# Editing a minibinder against XPO1

The target is XPO1 from Chromadorea.

Target sequence: MFRCITVQCLSEIASLSVAQMEQQNALYVNQVKSLFRNSMVQIMNTIDPGVDLSDAYRRGTDADQKFIANLAQFLGTFLKENSQLVEVFGDKTDELDLKNAHEMALQYLLKISMVDDVEVFKICLDYWNWLCAELYREFPFQIDRPIISALPMFVELQEAPRRLLYSNVLSEV

Starting binder: PHFKKDIYSLNLMFSLYDVADLYRKQKEKGKLNEKVKKEIKEMLNDLAEKFKEIGDYETAKAIEEFIKKI

Modelled complex:
Amino acid sequence: MFRCITVQCLSEIASLSVAQMEQQNALYVNQVKSLFRNSMVQIMNTIDPGVDLSDAYRRGTDADQKFIANLAQFLGTFLKENSQLVEVFGDKTDELDLKNAHEMALQYLLKISMVDDVEVFKICLDYWNWLCAELYREFPFQIDRPIISALPMFVELQEAPRRLLYSNVLSEV
Amino acid sequence: PHFKKDIYSLNLMFSLYDVADLYRKQKEKGKLNEKVKKEIKEMLNDLAEKFKEIGDYETAKAIEEFIKKI
């Protein structure tokens, strides 16, 4: 079942153009979320979340090392393309499993970032650099209109919810 | 020492995602010529056979159906 659902989601991702996605946006979003949930369940069932992946890489076979690199590549690529679909804000219980999946994906990337292999590190760094750039673009005070920014009522209008969401994991990077 | 399950099937899923993502990006950039399509179909066919080897016939069939659509 998980594998069948995953392939169905991948087929939708590969097939949709931007124009087609406008009419099927809700289906696309739900399939991306389902792909991510199912993938993270399988990853967590294979790799205990407490595992030291740097040590597993160092002591692992060539197959283990390739797997860890492929995991970093999948997580980095998926999150770069789909972060806004899988980010869960607040403590909403109806998306708790998606929130947990996202937090675990970040924790796996953080652990893989400690791997002593330059090519694996570059994969992880590419994601973290992308994330930092995304959070910079969220900054609410990049205002092209200085008059509006000078009005006291507008100083409180903007927040950085994505910066808050990622603050703990970024302090560890 | 802490990989509790077969990592091969996850590696196949990661590879499938990479190929699907490659196809989508080439299509969005208008670079999906017949040579690129043929190379992507070859990658997908290889993956479908590997899923059959591990007994995941549903995934293999879905890949084969996707190949027919592109």

All structures and outcomes here come from computational predictions assessed at the binding interface, not from measurements.

## The edge near the target's N-terminus

Is binding predicted to be lost with D to S at binder position 56?

Result: No, predicted binding is preserved, and the starting binder remains the working design. In a binder loop, D56 forms a salt bridge with target R3, whereas serine only grazes target M1 and F2. That charge pair appears to be dispensable.

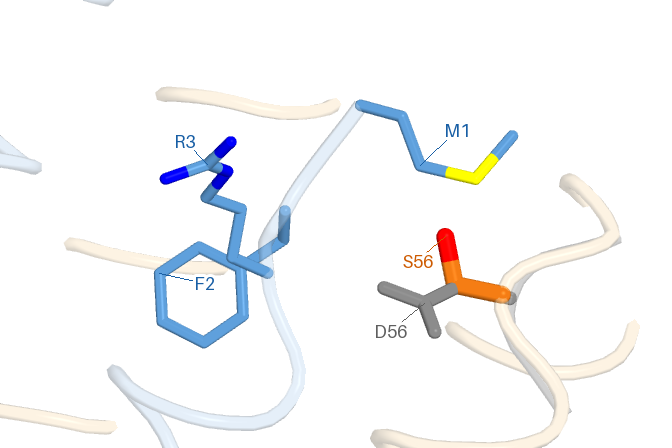
D to S at position 56, with the old side chain in gray, the new one in orange and target M1, F2 and R3 in blue. Throughout, dashed lines are the polar contacts of just the one model drawn; only those that persist from model to model count as bonds in the text.

Should E to G at position 58 be considered a downgrade from the working design?

Result: No, it is modelled as essentially a lateral move, and is not kept. E58, in the binder's helix 3, rests against target C4. Glycine gives up this contact, while binder M13 picks up one with target F2.

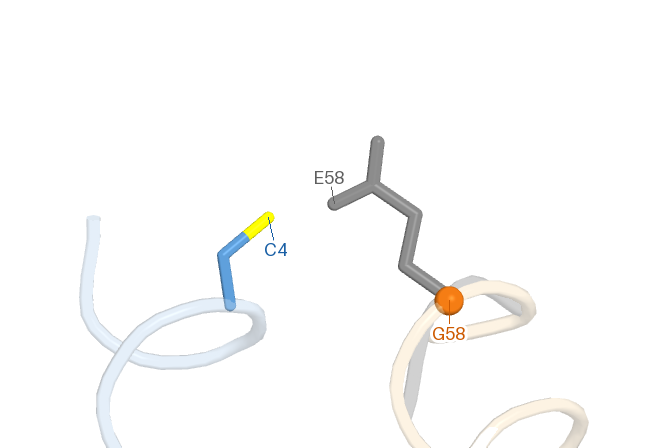
E to G at position 58, beside target C4.

## Helix 1 and its surroundings

Is the variant with Y to L at position 17 a poorer predicted binder than the working design?

Result: Yes, a far poorer one in the prediction, so it is dropped. From helix 1, binder Y17 nestles among target I13, L35, F74, T77 and F78. With leucine, the binder cannot be placed reliably. This mostly hydrophobic patch may need the reach and broad face of an aromatic ring.

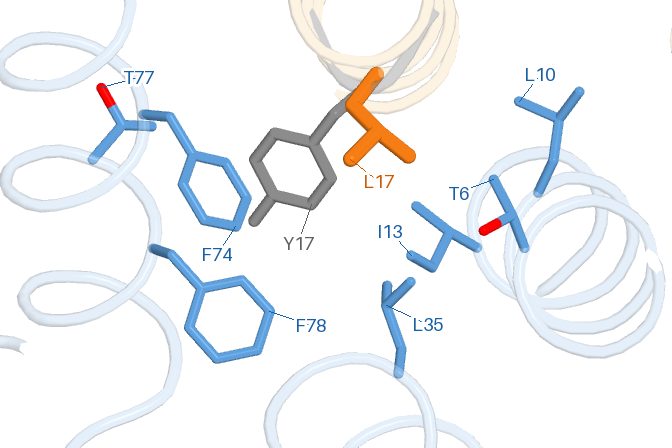
Y to L at position 17, with target I13, L35, F74, T77 and F78.

Is predicted binding lost in a step combining M to L at position 13, L to K at position 16, Y to A at position 23 and R to K at position 24?

Result: Yes, computed binding declines sharply, and the edits are discarded. Along helix 1, M13 meets target T6 and F74, L16 meets target L10, and Y23 covers target A14. Binder R24 touches target I13 and pairs with target E81. The variant has no dependable placement. Lost nonpolar surface and a charge beside target L10 are plausible causes, but no edit can be singled out.

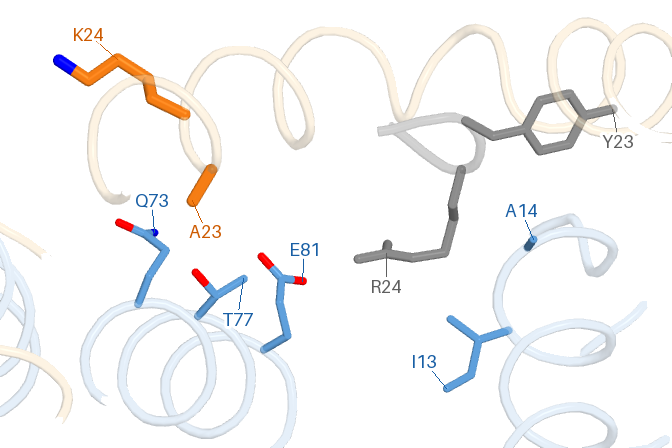
R to K at position 24 and Y to A at position 23, overlaid on the earlier design's pose near target I13, A14 and E81.

Does N in place of F, that is F to N at position 14, count as a downgrade?

Result: Yes, a large predicted downgrade, and F14 stays. This helix 1 ring sits in a pocket formed by target I43, F67, N70, L71 and F74. Asparagine leaves the binder's position uncertain, probably because a small polar amide cannot fill the mostly greasy pocket as the ring does.

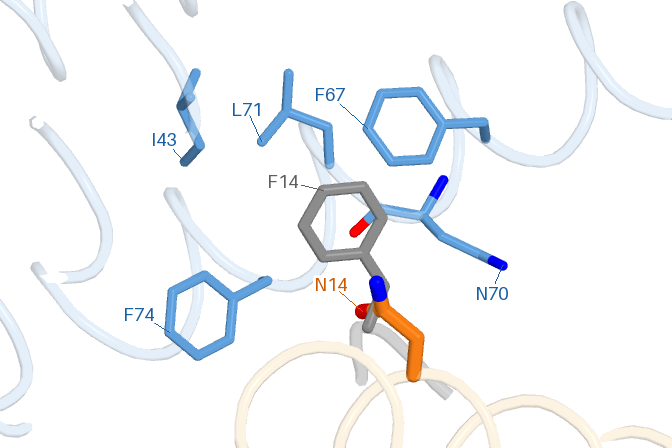
F to N at position 14, among target I43, F67, N70, L71 and F74.

Is a poorer binder expected from F to K at position 14, L to V at position 16, R to Y at position 24 and I to V at position 54?

Result: Yes, a much poorer binder is expected, and the working design stands. The helix 1 edits alter contacts with the F14 pocket and with target L10, I13 and E81, while I54 in helix 2 only brushes target R3. No trustworthy complex emerges. Burying lysine in a hydrophobic pocket is likely costly, though this step does not isolate that effect.

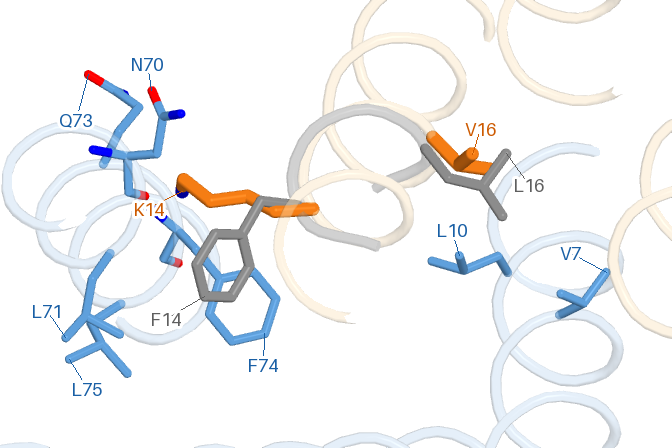
F to K at position 14 and L to V at position 16, overlaid on the earlier design's pose near target V7, L10, L71 and F74.

Is modelled binding lost with I to V at position 7, F to L at position 14, A to M at position 20 and K to N at position 25?

Result: Yes, modelled binding falls steeply, and none of these helix 1 edits is kept. Beforehand, I7 touches target F67, F14 fills its pocket, A20 lies against target L10, and K25 forms a salt bridge with target E81. Afterwards the arrangement is too uncertain to read. Leucine may fit the pocket less well than a flat ring, but the other edits could contribute.

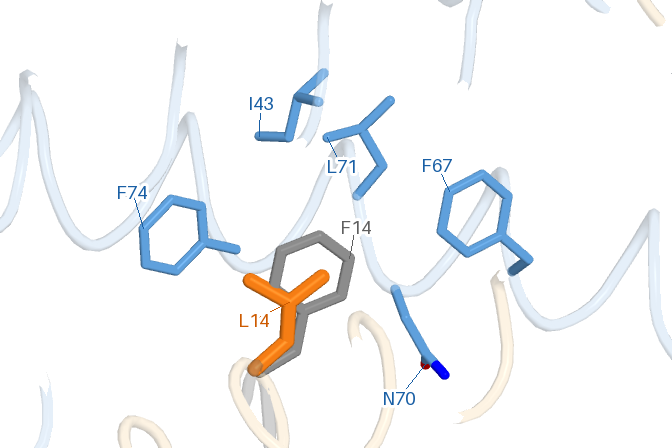
F to L at position 14, overlaid on the earlier design's pose among target I43, F67, N70, L71 and F74.

Should I to R at position 54 be seen as a downgrade?

Result: No, the prediction is about level, and the working design is unchanged. The isoleucine in helix 2 only skims target R3, and arginine makes no lasting contact. This position seems peripheral enough to tolerate a charge.

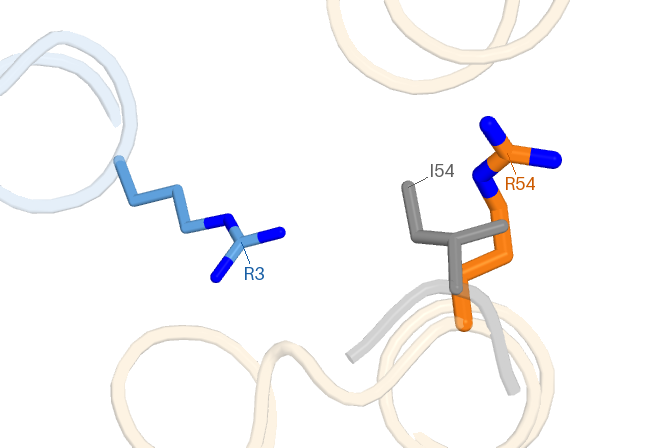
I to R at position 54, near target R3.

Is the variant with K to R at position 4, F to L at position 14, R to Y at position 24 and E to Y at position 58 a poorer predicted binder?

Result: Yes, it is predicted to be far poorer and is set aside. In the working design, loop residue K4 contacts target T46 and D48, F14 occupies its pocket, R24 reaches target I13 and E81, and E58 meets target C4. The variant finds no convincing placement. Suspicion falls on positions 14 and 24, but their effects cannot be separated from the rest.

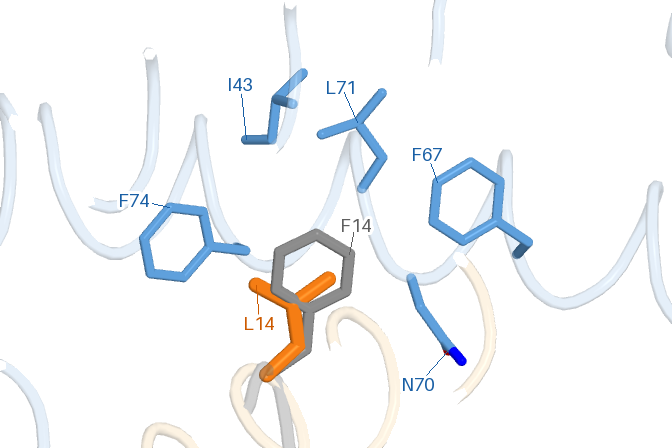
F to L at position 14, superimposed on the earlier design's pose with target I43, F67, N70, L71 and F74.

Is binding predicted to be lost with R to N at position 24?

Result: Yes, predicted binding declines greatly, so R24 stays. Arginine lies along target I13 and forms a salt bridge with target E81. Asparagine hardly reaches I13, the bridge disappears, and the binder shifts on the target. A short, neutral side chain probably cannot span the gap from this part of helix 1.

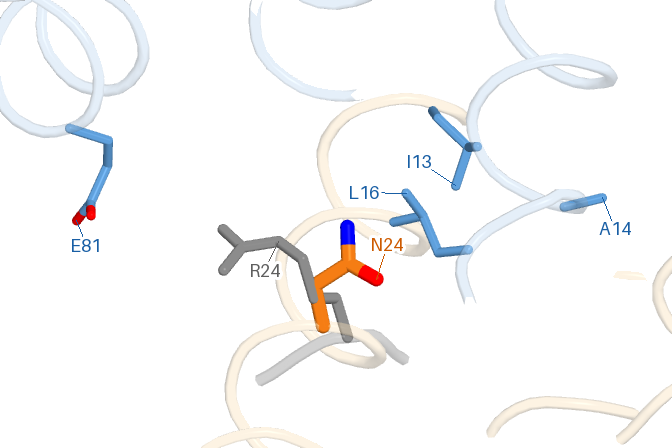
R to N at position 24, with target I13, A14, L16 and E81.

## The hydrophobic face and the binder's N-terminal loop

Would I to V at position 7 be a downgrade from the working design?

Result: No, it is computed to be a sideways move, and is not adopted. Early in helix 1, either branched side chain touches target F67, so the extra carbon of isoleucine seems unnecessary. Binder K5 loses its contact with target T46 at no evident cost.

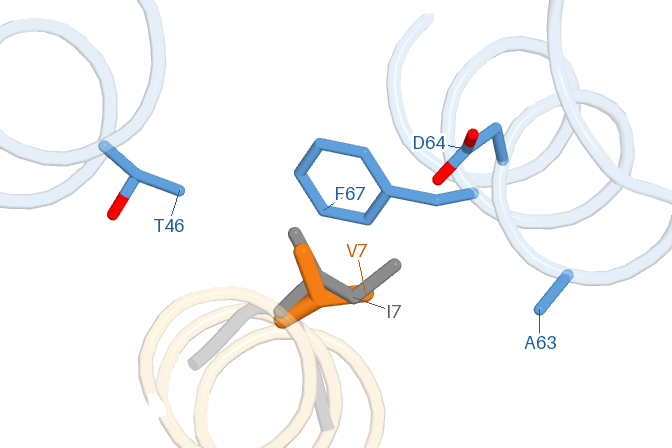
I to V at position 7, near target T46, A63, D64 and F67.

Does F to W at position 14 make a poorer predicted binder?

Result: Yes, the predicted binder is much poorer, and the edit is dropped. Phenylalanine fits among target I43, F67, N70, L71 and F74, but tryptophan yields no reliable complex. Its larger ring system may be too bulky. Together with the other replacements here, this suggests that the pocket selects for size and shape as well as hydrophobicity.

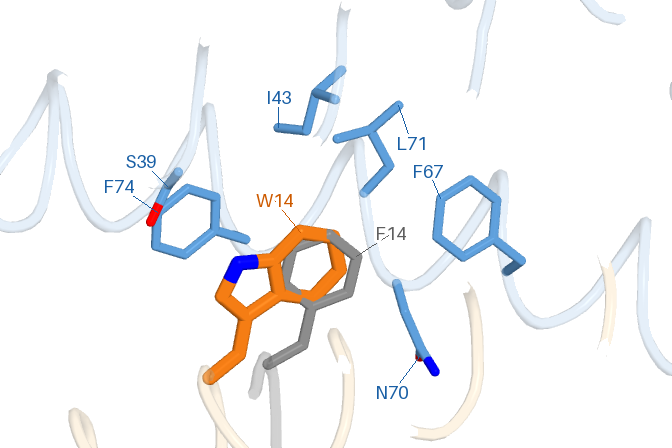
F to W at position 14, among target S39, I43, F67, N70, L71 and F74.

Is computed binding lost with L to F at binder position 10?

Result: Yes, computed binding drops heavily, and leucine is retained. It sits on helix 1 between target Q42, I43, T46 and F67. With phenylalanine the binder's placement becomes doubtful, perhaps because a rigid ring crowds a space suited to leucine.

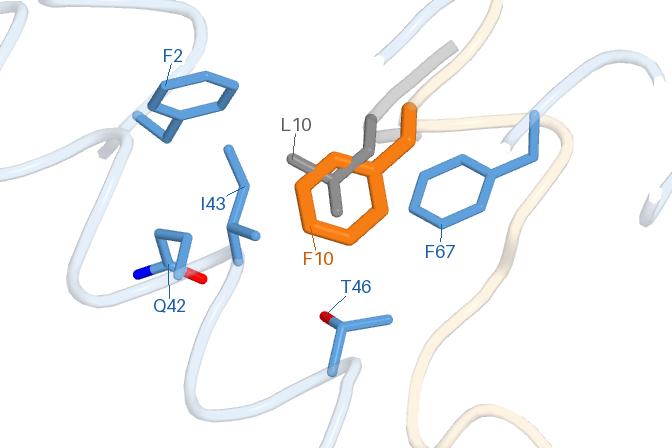
L to F at position 10, with target Q42, I43, T46 and F67.

Should Y to M at position 17 be considered a downgrade?

Result: Yes, a severe predicted downgrade, so Y17 stays. The tyrosine's contacts around target F74, T77 and F78 give way to an unresolved arrangement. Methionine, like leucine, is hydrophobic but lacks the ring and hydroxyl, suggesting that greasiness alone is not enough here.

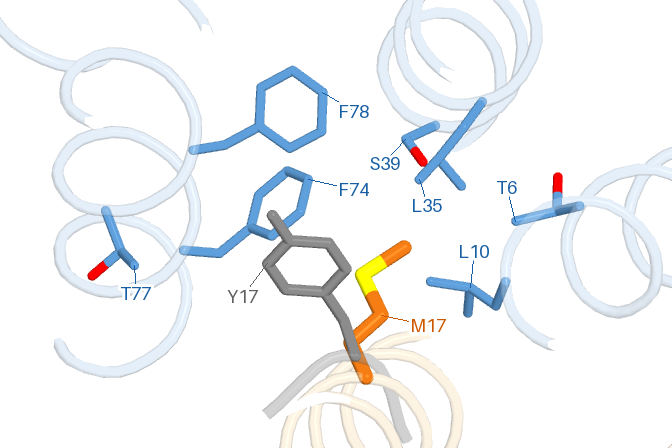
Y to M at position 17, with target L35, F74, T77 and F78.

Is the variant with K to S at position 4 expected to be a poorer binder?

Result: No, an equivalent binder is expected, and the working design stands. Binder K4 makes a backbone-to-backbone hydrogen bond with target T46 and leans on target D48. Serine holds neither contact, and binder K5 also lets go of T46. This part of the loop apparently contributes little.

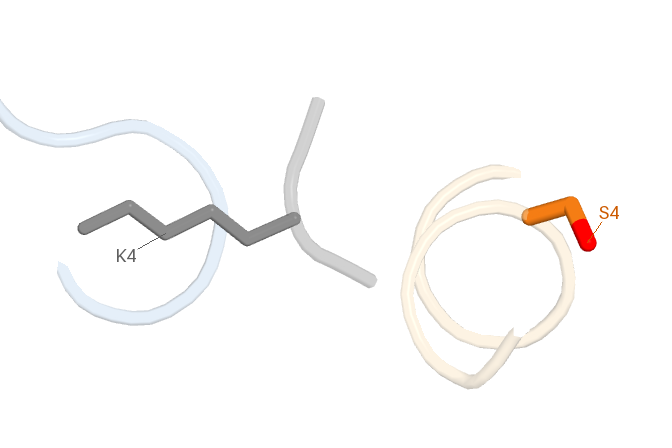
K to S at position 4, with the old binder overlaid on the new pose and no target residue near enough to draw.

Is binding predicted to be lost with M to F at position 13?

Result: No, predicted binding is gained, and the edit enters the working design. Methionine on helix 1 touches target T6 and F74. Phenylalanine keeps both and also reaches target F2 and S39. The ring probably fills spare room beside the aromatic F74.

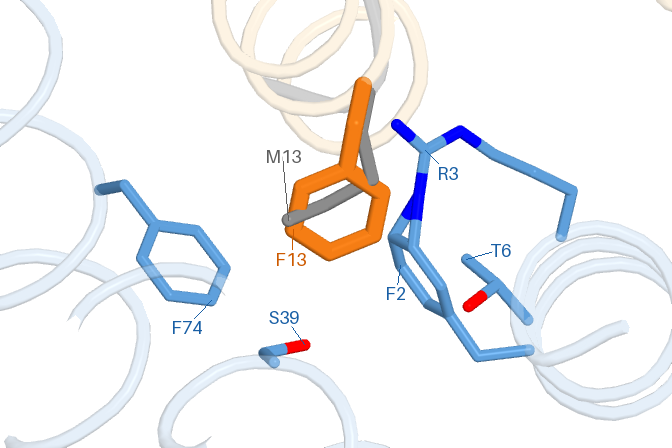
M to F at position 13, with target F2, T6, S39 and F74.

## The polar rim

Is D to R at position 21 a downgrade from the working design, which now carries F13?

Result: No, it is a predicted upgrade and is carried forward. On helix 1, D21 puts a negative charge near the negative target E81. Arginine instead forms a salt bridge with E81 and lies against target T77, so turning repulsion into attraction is the likely benefit. Elsewhere, binder L16, R24 and E28 gain contacts with target V7, M21 and V18 respectively, while binder F13 leaves target F2 and binder R24 leaves target I13.

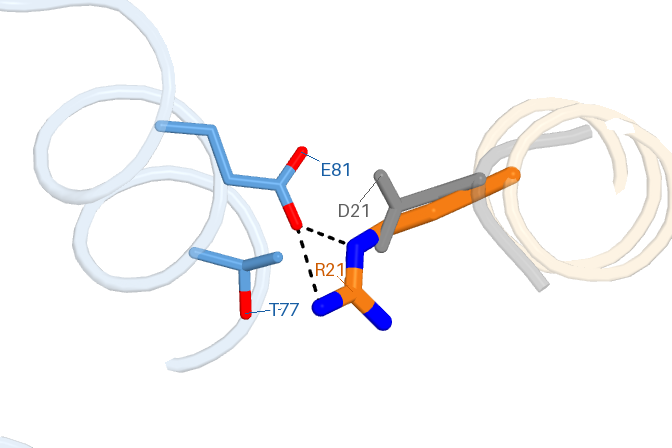
D to R at position 21, beside target T77 and E81.

Is a poorer binder predicted when the working design takes P to M at position 1, N to D at position 11, Y to E at position 57 and T to A at position 59?

Result: No, a better binder is predicted, and all these edits are kept. Binder positions 1 and 57 have no persistent target contact before or after. On helix 1, D11 touches target F67 and hydrogen-bonds to target N70, just as N11 does. In helix 3, T59 contacts target R3 and hydrogen-bonds to the backbone of target C4, whereas alanine only grazes target C4 and V7.

Elsewhere, binder R24 trades its salt bridge with target E81 for a hydrogen bond to the backbone of target I13 and contact with target A14. Binder K4 settles against target T46, binder E28 leaves target M21, and binder K69 loses a hydrogen bond to target S11. These mixed changes do not clearly explain the gain, and no single edit can take the credit.

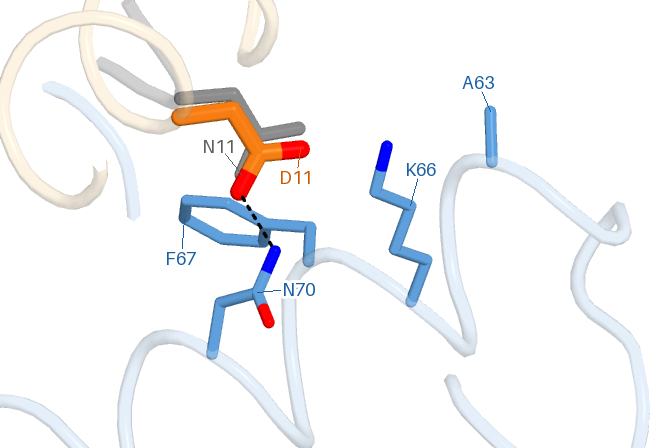
N to D at position 11, near target A63, K66, F67 and N70.

## The interface as a whole

The best design carries M to F at position 13, D to R at position 21, and the joint edits at positions 1, 11, 57 and 59. It is predicted to bind far better than the start, with a confidently modelled interface.

Final binder: MHFKKDIYSLDLFFSLYDVARLYRKQKEKGKLNEKVKKEIKEMLNDLAEKFKEIGDEEAAKAIEEFIKKI

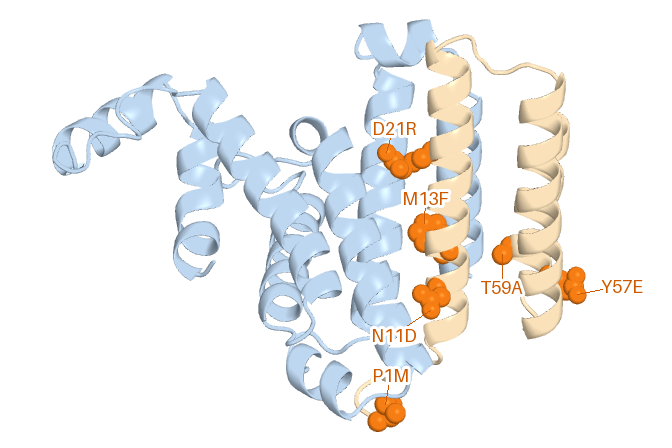
The final complex, with the target in pale blue, the binder in pale orange and side chains that differ from the start as orange spheres.

The predictions favor a binder whose helix 1 lays a closely fitted hydrophobic face against the target around I43, F67, F74 and F78. That face has leucine at position 10, phenylalanine at positions 13 and 14, and tyrosine at position 17. Farther along, they favor arginine at position 21 to pair with target E81, and arginine at position 24, whose long side chain reaches the backbone of target I13 and L16 in the final design. Binder positions 4, 7, 54, 56 and 58 each tolerate the single edit tried.

The predictions argue against a negative charge at position 21, a short neutral side chain at position 24, and leucine or methionine at position 17. No variant replacing F14 fares well. Extra bulk appears useful only where there is room for it: phenylalanine is favored at position 13, but phenylalanine at position 10 and tryptophan at position 14 are best avoided.